The target is a bacterial DUF4242 domain-containing protein.

Target sequence: MPRYVVERTFPDGLNVPMNEAGADAMGGVIMRNAEKGVTWVQSFVSADKKQSFCVYDAPSPEAIRATAQKNMLPVDKITEVRVLDPYFYR

Starting minibinder sequence: SLSLKLRNALMHLAFNANFNFMEYGNDPEKVARKVRSSYRKSAKRFSGEDREIFSEFYEEIMEAIKEASSSSERREKLEEILEEFLN

Folding the sequences together gives this model.
Amino acid sequence: MPRYVVERTFPDGLNVPMNEAGADAMGGVIMRNAEKGVTWVQSFVSADKKQSFCVYDAPSPEAIRATAQKNMLPVDKITEVRVLDPYFYR
Amino acid sequence: SLSLKLRNALMHLAFNANFNFMEYGNDPEKVARKVRSSYRKSAKRFSGEDREIFSEFYEEIMEAIKEASSSSERREKLEEILEEFLN
């Protein structure tokens, strides 16, 4: 399964409620991703919360764009990547 | 088709509206104020036709705020509005 890094910008900051409603929203995101074969691996968010770097396993960039639209998430750039793990060099 | 900048602005406004619905779901006037604030900040980045499109999108979100009675209904309305503008 190809792996991608998706870059996003949030002009007002990525403000997800830290409550049950926020947790339910994240469950919905995961379910909508799964409908397109998109598996969320992890995300990195800048300290000011205005940038994110989201890592997915997905069949294509098109699947990522479709799930981003359904999740209302902006997409600046999608880059196909491979893992470089320091464990393999020790 | 829409520029990447405008497309992302539409999606960001919908994102903020959805989470404001979830945070303040029983206070539609507060949701409206939060969405209006986000819209006004982002709208400064656009002029001409792009600003007209963004303004029209904003007005449809504001109608969804007035009409919707649950968080799931509000999210569905926002998704429908996004599909209308992005497709």

All structures and binding outcomes here are computed predictions, with no experimental measurements behind them.

Problem: In which direction does affinity for the target move when the starting binder takes Arg7Val/Met22Ala/Leu82Phe?

Solution: Downward, by prediction, so the starting design remains the reference, the best design so far. In it, binder Met22 rests against target Ala21 and Ala25, Leu82 meets target Met72, and Arg7 grazes target Gln69. The mutant cannot be placed reliably. Shortening Met22 may remove useful nonpolar contact, but its effect cannot be separated from the others.

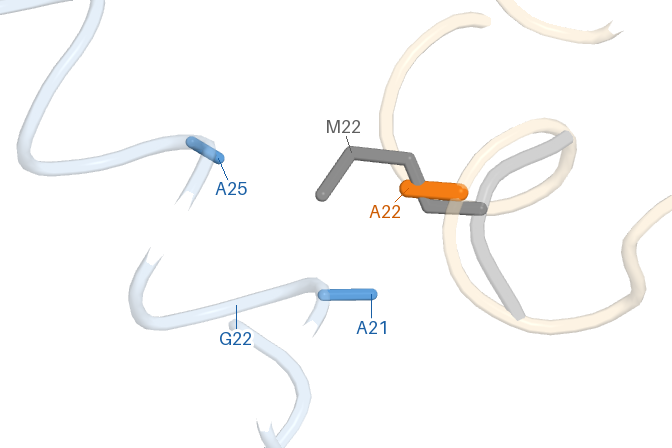
Met22Ala near target Ala21 and Ala25, with the mutant laid onto the earlier pose, the old side chain gray, the new one orange and target residues blue. The close-ups each come from a single predicted structure, whose polar contacts are dashed; a bond that most other predictions lack is treated as absent in the text.

Problem: Could Leu4Lys boost the binder's affinity for the target?

Solution: No, predicted binding stays about level, and the reference keeps Leu4. This first-helix leucine only brushes target Val75 and Asp76. Lysine lies against that aspartate and hydrogen-bonds to its backbone, but a peripheral bond may gain little over one to water.

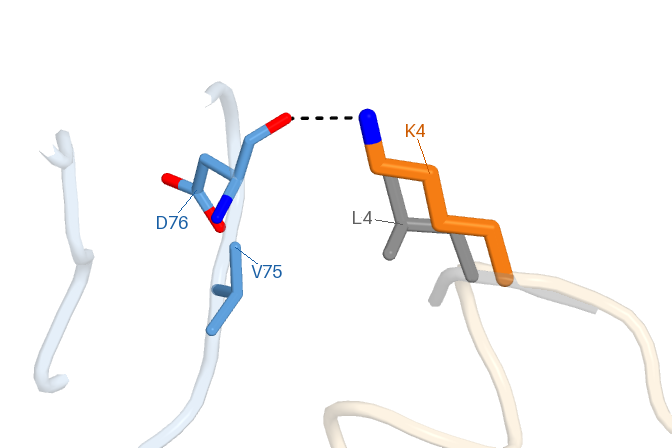
Leu4Lys beside target Val75 and Asp76.

Problem: How does binding fare with Met11Gly/His12Ala/Glu60Arg?

Solution: It is predicted to be impaired, and the mutant is dropped. Binder Met11 covers target Ala68, Gln69, Met72, Leu73 and Pro74, while His12 lies along the target loop from Phe10 to Asp12. Binder Glu60 has no lasting contact. No dependable complex emerges, plausibly because two interface side chains are cut away, though neither change is tested alone.

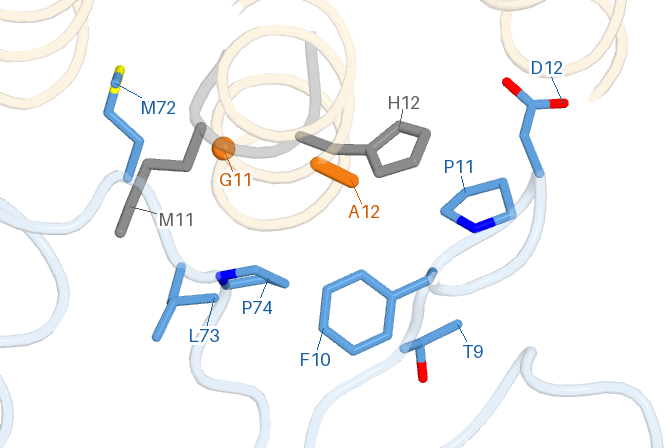
Met11Gly/His12Ala among target Thr9 to Asp12 and Met72 to Pro74.

Problem: How does Met11Ile change binding?

Solution: It erodes predicted binding, so Met11 stays. Methionine reaches across the target patch around Met72 and Leu73, whereas the isoleucine mutant has no clear placement. Both residues are hydrophobic, which suggests that shape matters: isoleucine branches next to the backbone and reaches less far.

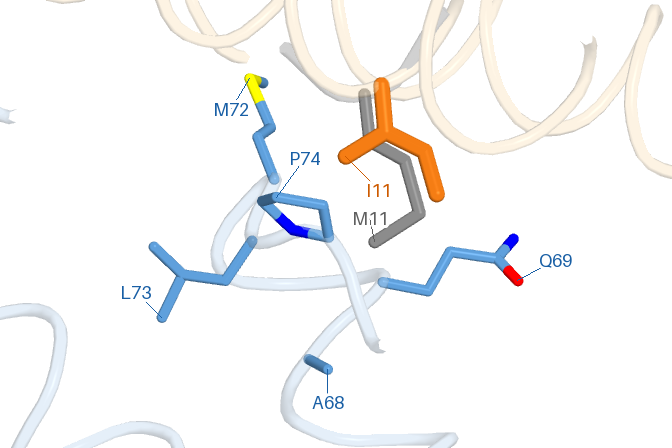
Met11Ile facing target Ala68, Gln69, Met72, Leu73 and Pro74.

Problem: Does the His12Gln mutant retain less affinity than the reference?

Solution: No, it is predicted to hold far more, and it becomes the reference. Histidine simply leans on target Phe10, Pro11 and Asp12. Glutamine touches target Pro11 and Pro74 and hydrogen-bonds to the backbone of Thr9. Its flexible amide probably suits this accessible stretch of backbone better than a rigid ring does.

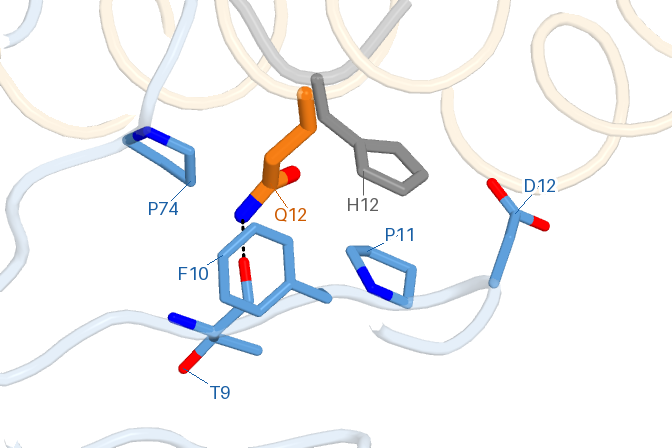
His12Gln with target Thr9 to Asp12 and Pro74.

Problem: If Gln12Met/Ala14Trp/Phe15Leu/Glu23Gln were the only difference from the reference, would binding remain the same?

Solution: No, it is predicted to fall sharply, and the reference stands. The mutant's position on the target is uncertain. Methionine cannot reproduce the Gln12 bond to target Thr9, tryptophan may crowd target Met72, and leucine offers less surface to target Phe10, Leu14 and Leu73. Any of these could contribute, while binder Glu23 only skims target Pro17 to begin with.

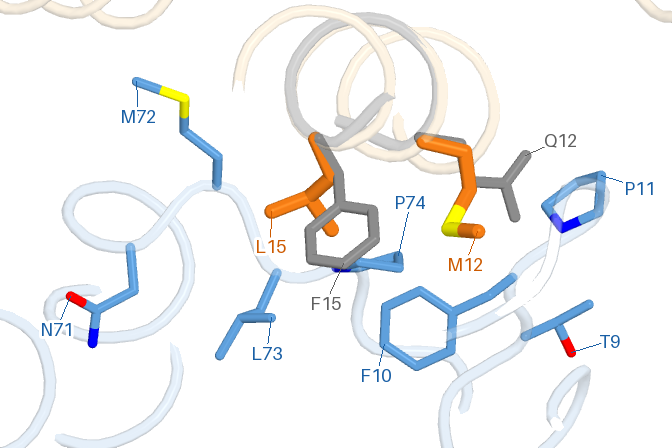
Phe15Leu and Gln12Met laid onto the earlier pose, near target Thr9 to Pro11 and Asn71 to Pro74.

Problem: Which way does affinity move with Gln12Arg?

Solution: Upward in the prediction, making this mutant the reference. Arginine keeps the bond to the target's Thr9 backbone and the contacts with its Pro11 and Pro74. Nearby contacts are traded: binder Phe15 exchanges target Phe10 for Met72, binder Asn8 replaces Met11 against target Pro74, and binder Asn16 loses its bond to target Asp12. These exchanges do not clearly explain the gain.

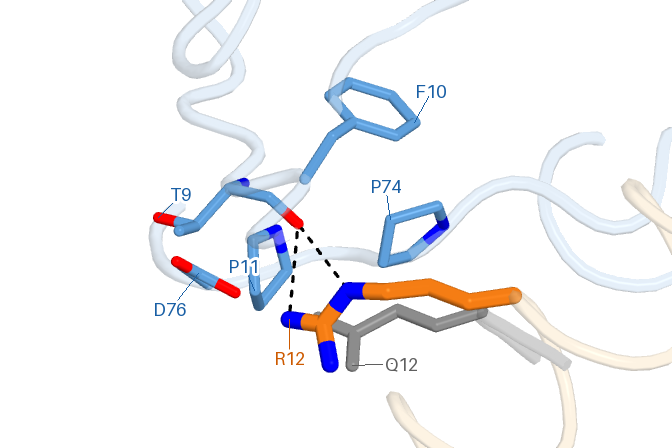
Gln12Arg with target Thr9, Pro11, Pro74 and Asp76.

Problem: Could Arg75Trp strengthen binding to the target?

Solution: No, it is expected to reduce binding, so Arg75 is kept. This fourth-helix arginine sits close to the like-charged target Arg32, yet hydrogen-bonds to the backbone of target Lys70. Tryptophan removes the repulsion and contacts target Arg32, Asn71 and Met72, but gives up that bond. The backbone bond may be worth more than the charge relief.

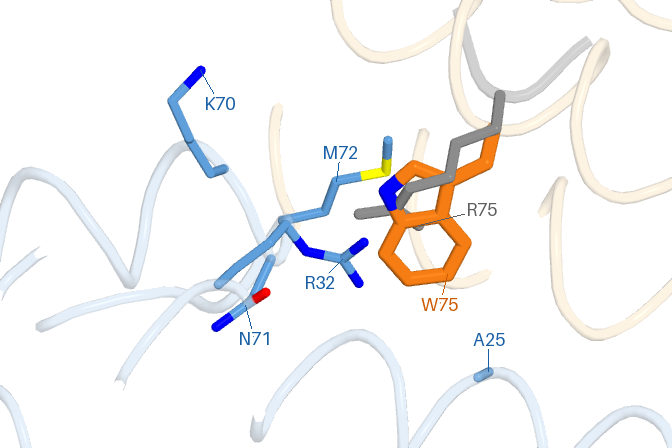
Arg75Trp near target Arg32, Lys70, Asn71 and Met72.

Problem: What is the binding outcome of Arg12Gln/Phe19Met/Met22Val?

Solution: Predicted binding improves, and all three substitutions enter the reference. Binder Gln12 preserves the bond to target Thr9. Met19 keeps target Val16 but releases Pro17, which binder Val22 picks up alongside target Ala21 and Ala25. The contacts lost with Gln12Arg also return. Since glutamine alone fares worse than arginine, the gain plausibly comes from binder positions 19 and 22, or from the combination.

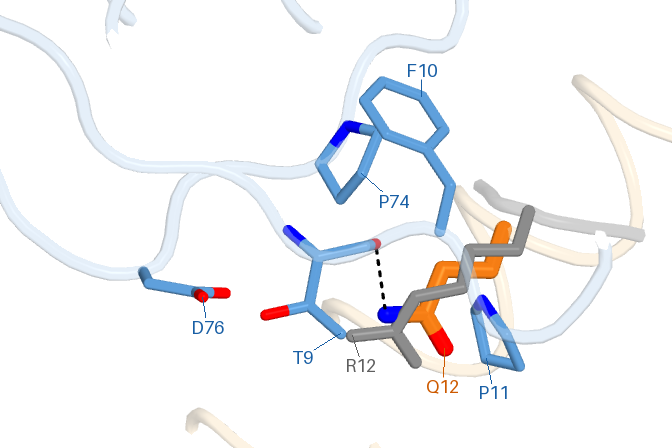
Arg12Gln beside target Thr9, Phe10, Pro11 and Pro74.

Problem: Briefly, what does Met11Phe/Asn18Ser/Met19Val/Glu83Ile do to binding?

Solution: It boosts modelled binding, and this mutant becomes the reference. Binder Phe11 lays a ring on target Met72, Leu73 and Pro74, Val19 meets target Pro17, and Ile83 settles against target Gln69. Binder position 18 remains marginal. The whole binder shifts: its Asn8 leaves target Pro74, Val75 and Asp76 for Pro11, and its Gln12 bonds to the backbone of target Asp12. Better nonpolar fit is a reasonable inference, but no single substitution can take the credit.

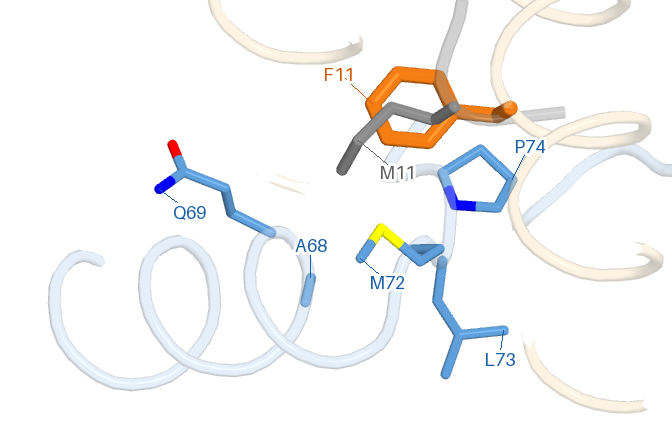
Met11Phe facing target Gln69, Met72, Leu73 and Pro74.

Problem: Does Arg7Gly/Phe11Leu/Arg45Gln/Leu78Ser leave the binder with less affinity than the reference?

Solution: Yes, far less by prediction, and it is discarded. In the reference, Arg7 bonds to the backbone of target Val75, Phe11 and Leu78 both touch target Met72, and second-helix Arg45 bonds to the target's Pro11 backbone and forms a salt bridge with its Asp12. The mutant finds no convincing binding mode, perhaps because polar anchors and nonpolar cover are reduced together.

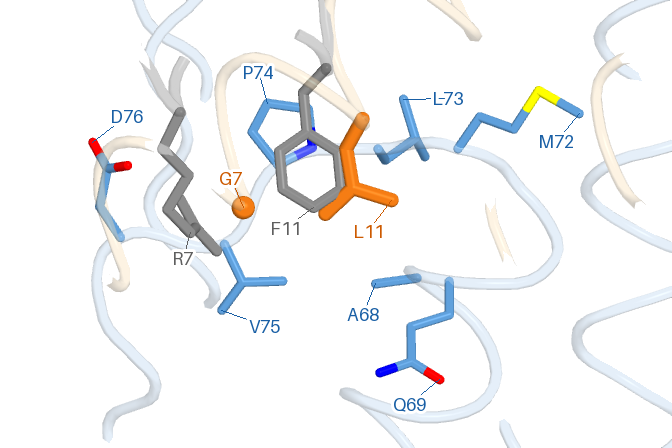
Phe11Leu and Arg7Gly near target Met72 to Asp76.

Problem: With Arg7Tyr/Phe11Leu/Glu23Asp as the only difference from the reference, would binding stay the same?

Solution: No, computed binding drops steeply, and the reference is unchanged. Binder Tyr7 loses the bond to target Val75, and the shorter Asp23 loses the bond to target Asn19 and the contact with Ala21. Binder Leu11 touches the same target residues as phenylalanine. The lost bonds are plausible causes, though the missing ring may matter too.

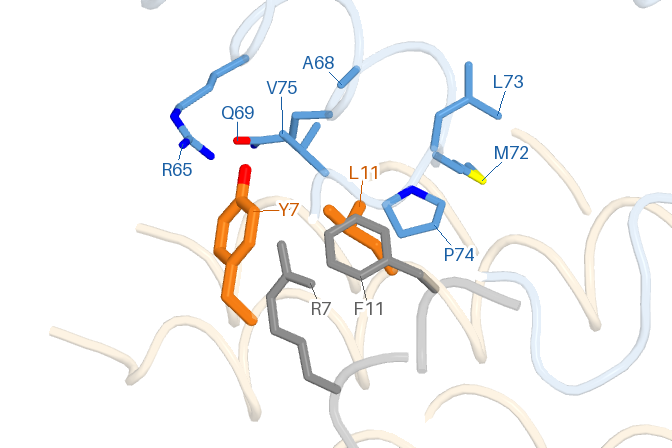
Phe11Leu and Arg7Tyr near target Arg65, Gln69 and Met72 to Val75.

Problem: Where does affinity go with Phe15Tyr/Glu23Val/Leu78Lys/Glu79Asp?

Solution: Far downward, as predicted here, so none of these is kept. The mutant lacks a trustworthy placement, leaving only the old contacts as clues. Tyrosine brings a hydroxyl to the nonpolar target Leu14, Val16, Met72 and Leu73, and lysine brings a charge to the same methionine. Valine cannot bond to target Asn19, and aspartate may fall short of the salt bridge with target Lys70. Their shares of the loss are unknown.

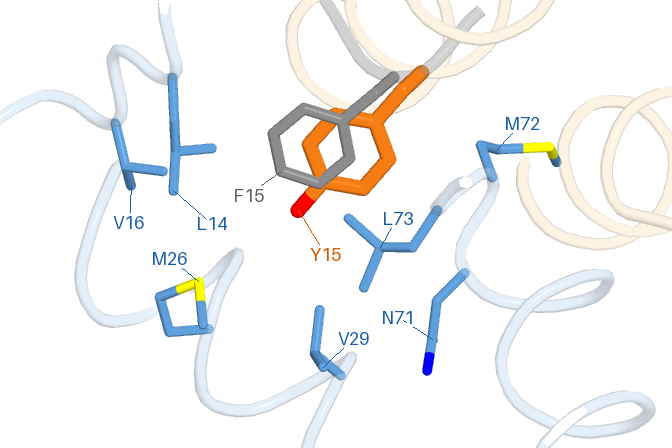
Phe15Tyr laid onto the earlier pose, among target Leu14, Val16, Met72 and Leu73.

Problem: Could Ala14Pro boost affinity for the target?

Solution: No, it is predicted to reduce binding greatly, and Ala14 stays. Proline still touches target Met72, but binder Leu78 and Glu79 lose hold of that residue, and binder Gln12 loses its bond to the backbone of target Gly13. Proline lacks the backbone NH that a helix needs, so it probably distorts the first helix and unsettles its neighbours.

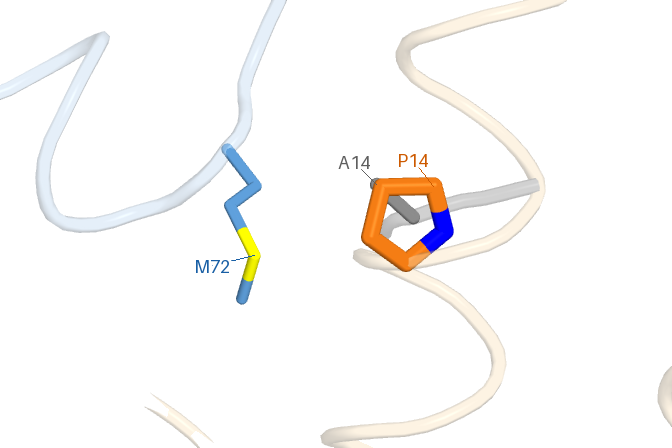
Ala14Pro beside target Met72.

Problem: How does binding respond to Ile83Asp?

Solution: It is essentially unchanged in the prediction, so the reference keeps Ile83. Aspartate replaces packing against target Gln69 with a hydrogen bond to it. Binder Leu86 gains contact with that glutamine, while binder Glu79 loses its bond to it. The exchanges appear to cancel.

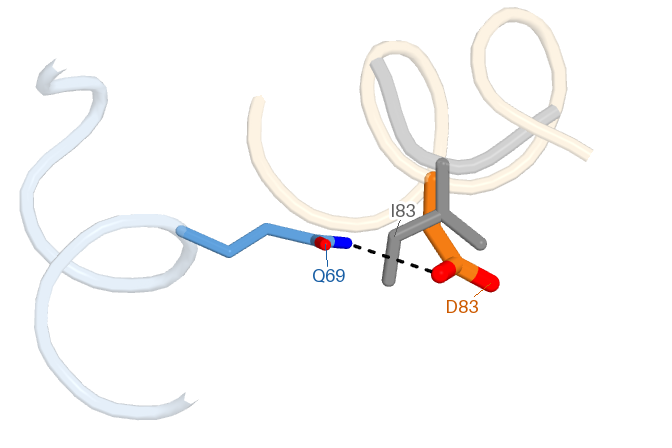
Ile83Asp beside target Gln69.

Problem: In short, how does Phe11Ile alter binding?

Solution: It severely erodes predicted binding, and Phe11 is retained. Isoleucine still meets target Met72, Leu73 and Pro74. However, binder Phe15 loses target Leu14 and binder Val22 loses target Asp24 and Ala25, while the start of the helix gains contact with target Asp76. As with Met11Ile, a short branched side chain seems a poor fit, here perhaps changing how the helix sits.

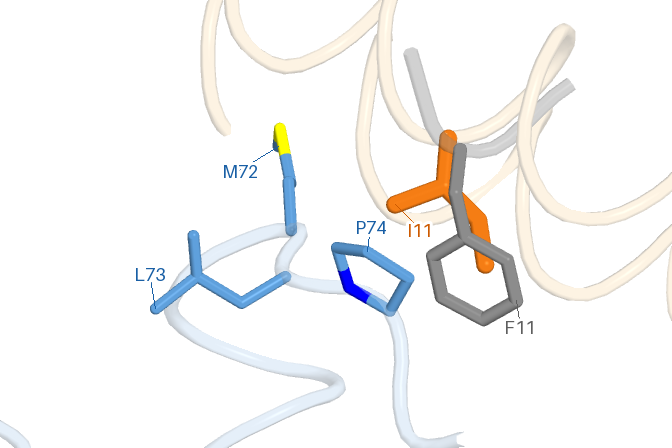
Phe11Ile facing target Met72, Leu73 and Pro74.

Problem: Does the Asn8Gly mutant hold less affinity than the reference?

Solution: Yes, its computed affinity is far lower, and Asn8 stays. Asparagine rests on target Pro11, which glycine scarcely reaches. Binder Gln12 also loses that proline, while binder Phe15 and Lys41 lose target Leu14 and Asp12, respectively. Glycine may both remove support for this target loop and loosen the binder's helix.

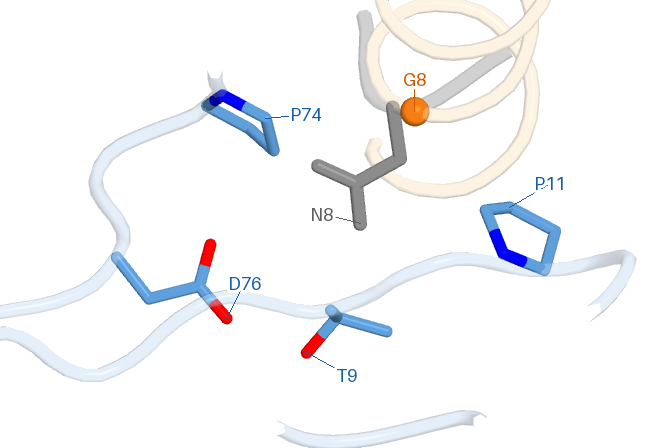
Asn8Gly near target Thr9, Pro11, Pro74 and Asp76.

Problem: If Phe15Met/Arg75Lys/Ile83Leu were the only difference from the reference, would binding remain the same?

Solution: No, it is predicted to decrease greatly, and the reference stands. Although each substitution keeps its broad chemical class, no reliable complex results. Methionine may not replace the Phe15 ring against target Leu14, Val16, Met72 and Leu73, and lysine may miss the bond to the target's Lys70 backbone. Binder position 83, beside target Gln69, seems a less likely cause because it tolerates aspartate.

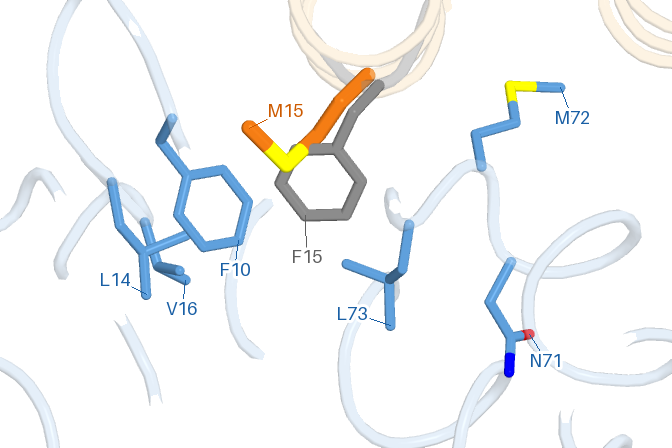
Phe15Met among target Phe10, Leu14, Val16, Met72 and Leu73.

The best design overall carries Met11Phe/His12Gln/Asn18Ser/Phe19Val/Met22Val/Glu83Ile and is predicted to bind far better than the starting design.

Final sequence: SLSLKLRNALFQLAFNASVNFVEYGNDPEKVARKVRSSYRKSAKRFSGEDREIFSEFYEEIMEAIKEASSSSERREKLEEILIEFLN

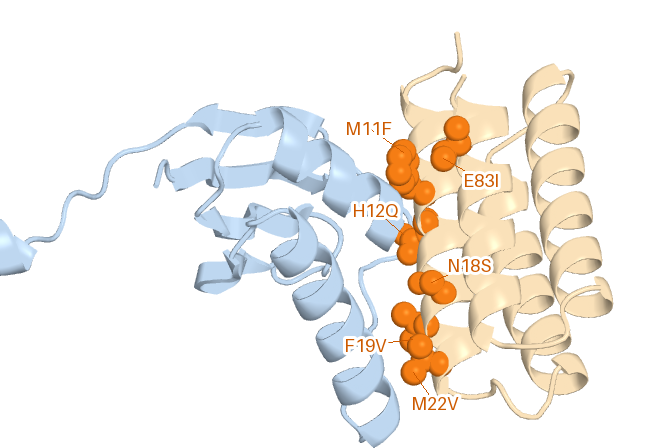
The whole final complex, with the target pale blue, the binder pale orange and side chains that differ from the start as orange spheres.

The predictions favor a binder whose first helix presents a nonpolar face to target Met72, Leu73 and Pro74 and to the loop bearing target Leu14 and Val16. Phenylalanines at binder positions 11 and 15 carry this face, with small Ala14 and fourth-helix Leu78 and Leu82 closing around target Met72. Valines at binder positions 19 and 22 extend it toward target Pro17 and Ala25, though they are tested only in combinations.

Around this core, the predictions favor side chains that hydrogen-bond to the target's backbone, most clearly glutamine or arginine at binder position 12 and arginine at 75. The best design also keeps Asn8 against target Pro11, Arg7 and Glu23 bonded to target Val75 and Asn19, and Arg45 and Glu79 paired with target Asp12 and Lys70. Binder positions 4 and 83 tolerate the single substitutions tried.

The substitutions to avoid in the binder, each predicted to weaken binding on its own, are isoleucine at 11, glycine at 8, proline at 14 and tryptophan at 75. Replacing Phe15 also looks risky, although every such mutant carries other changes.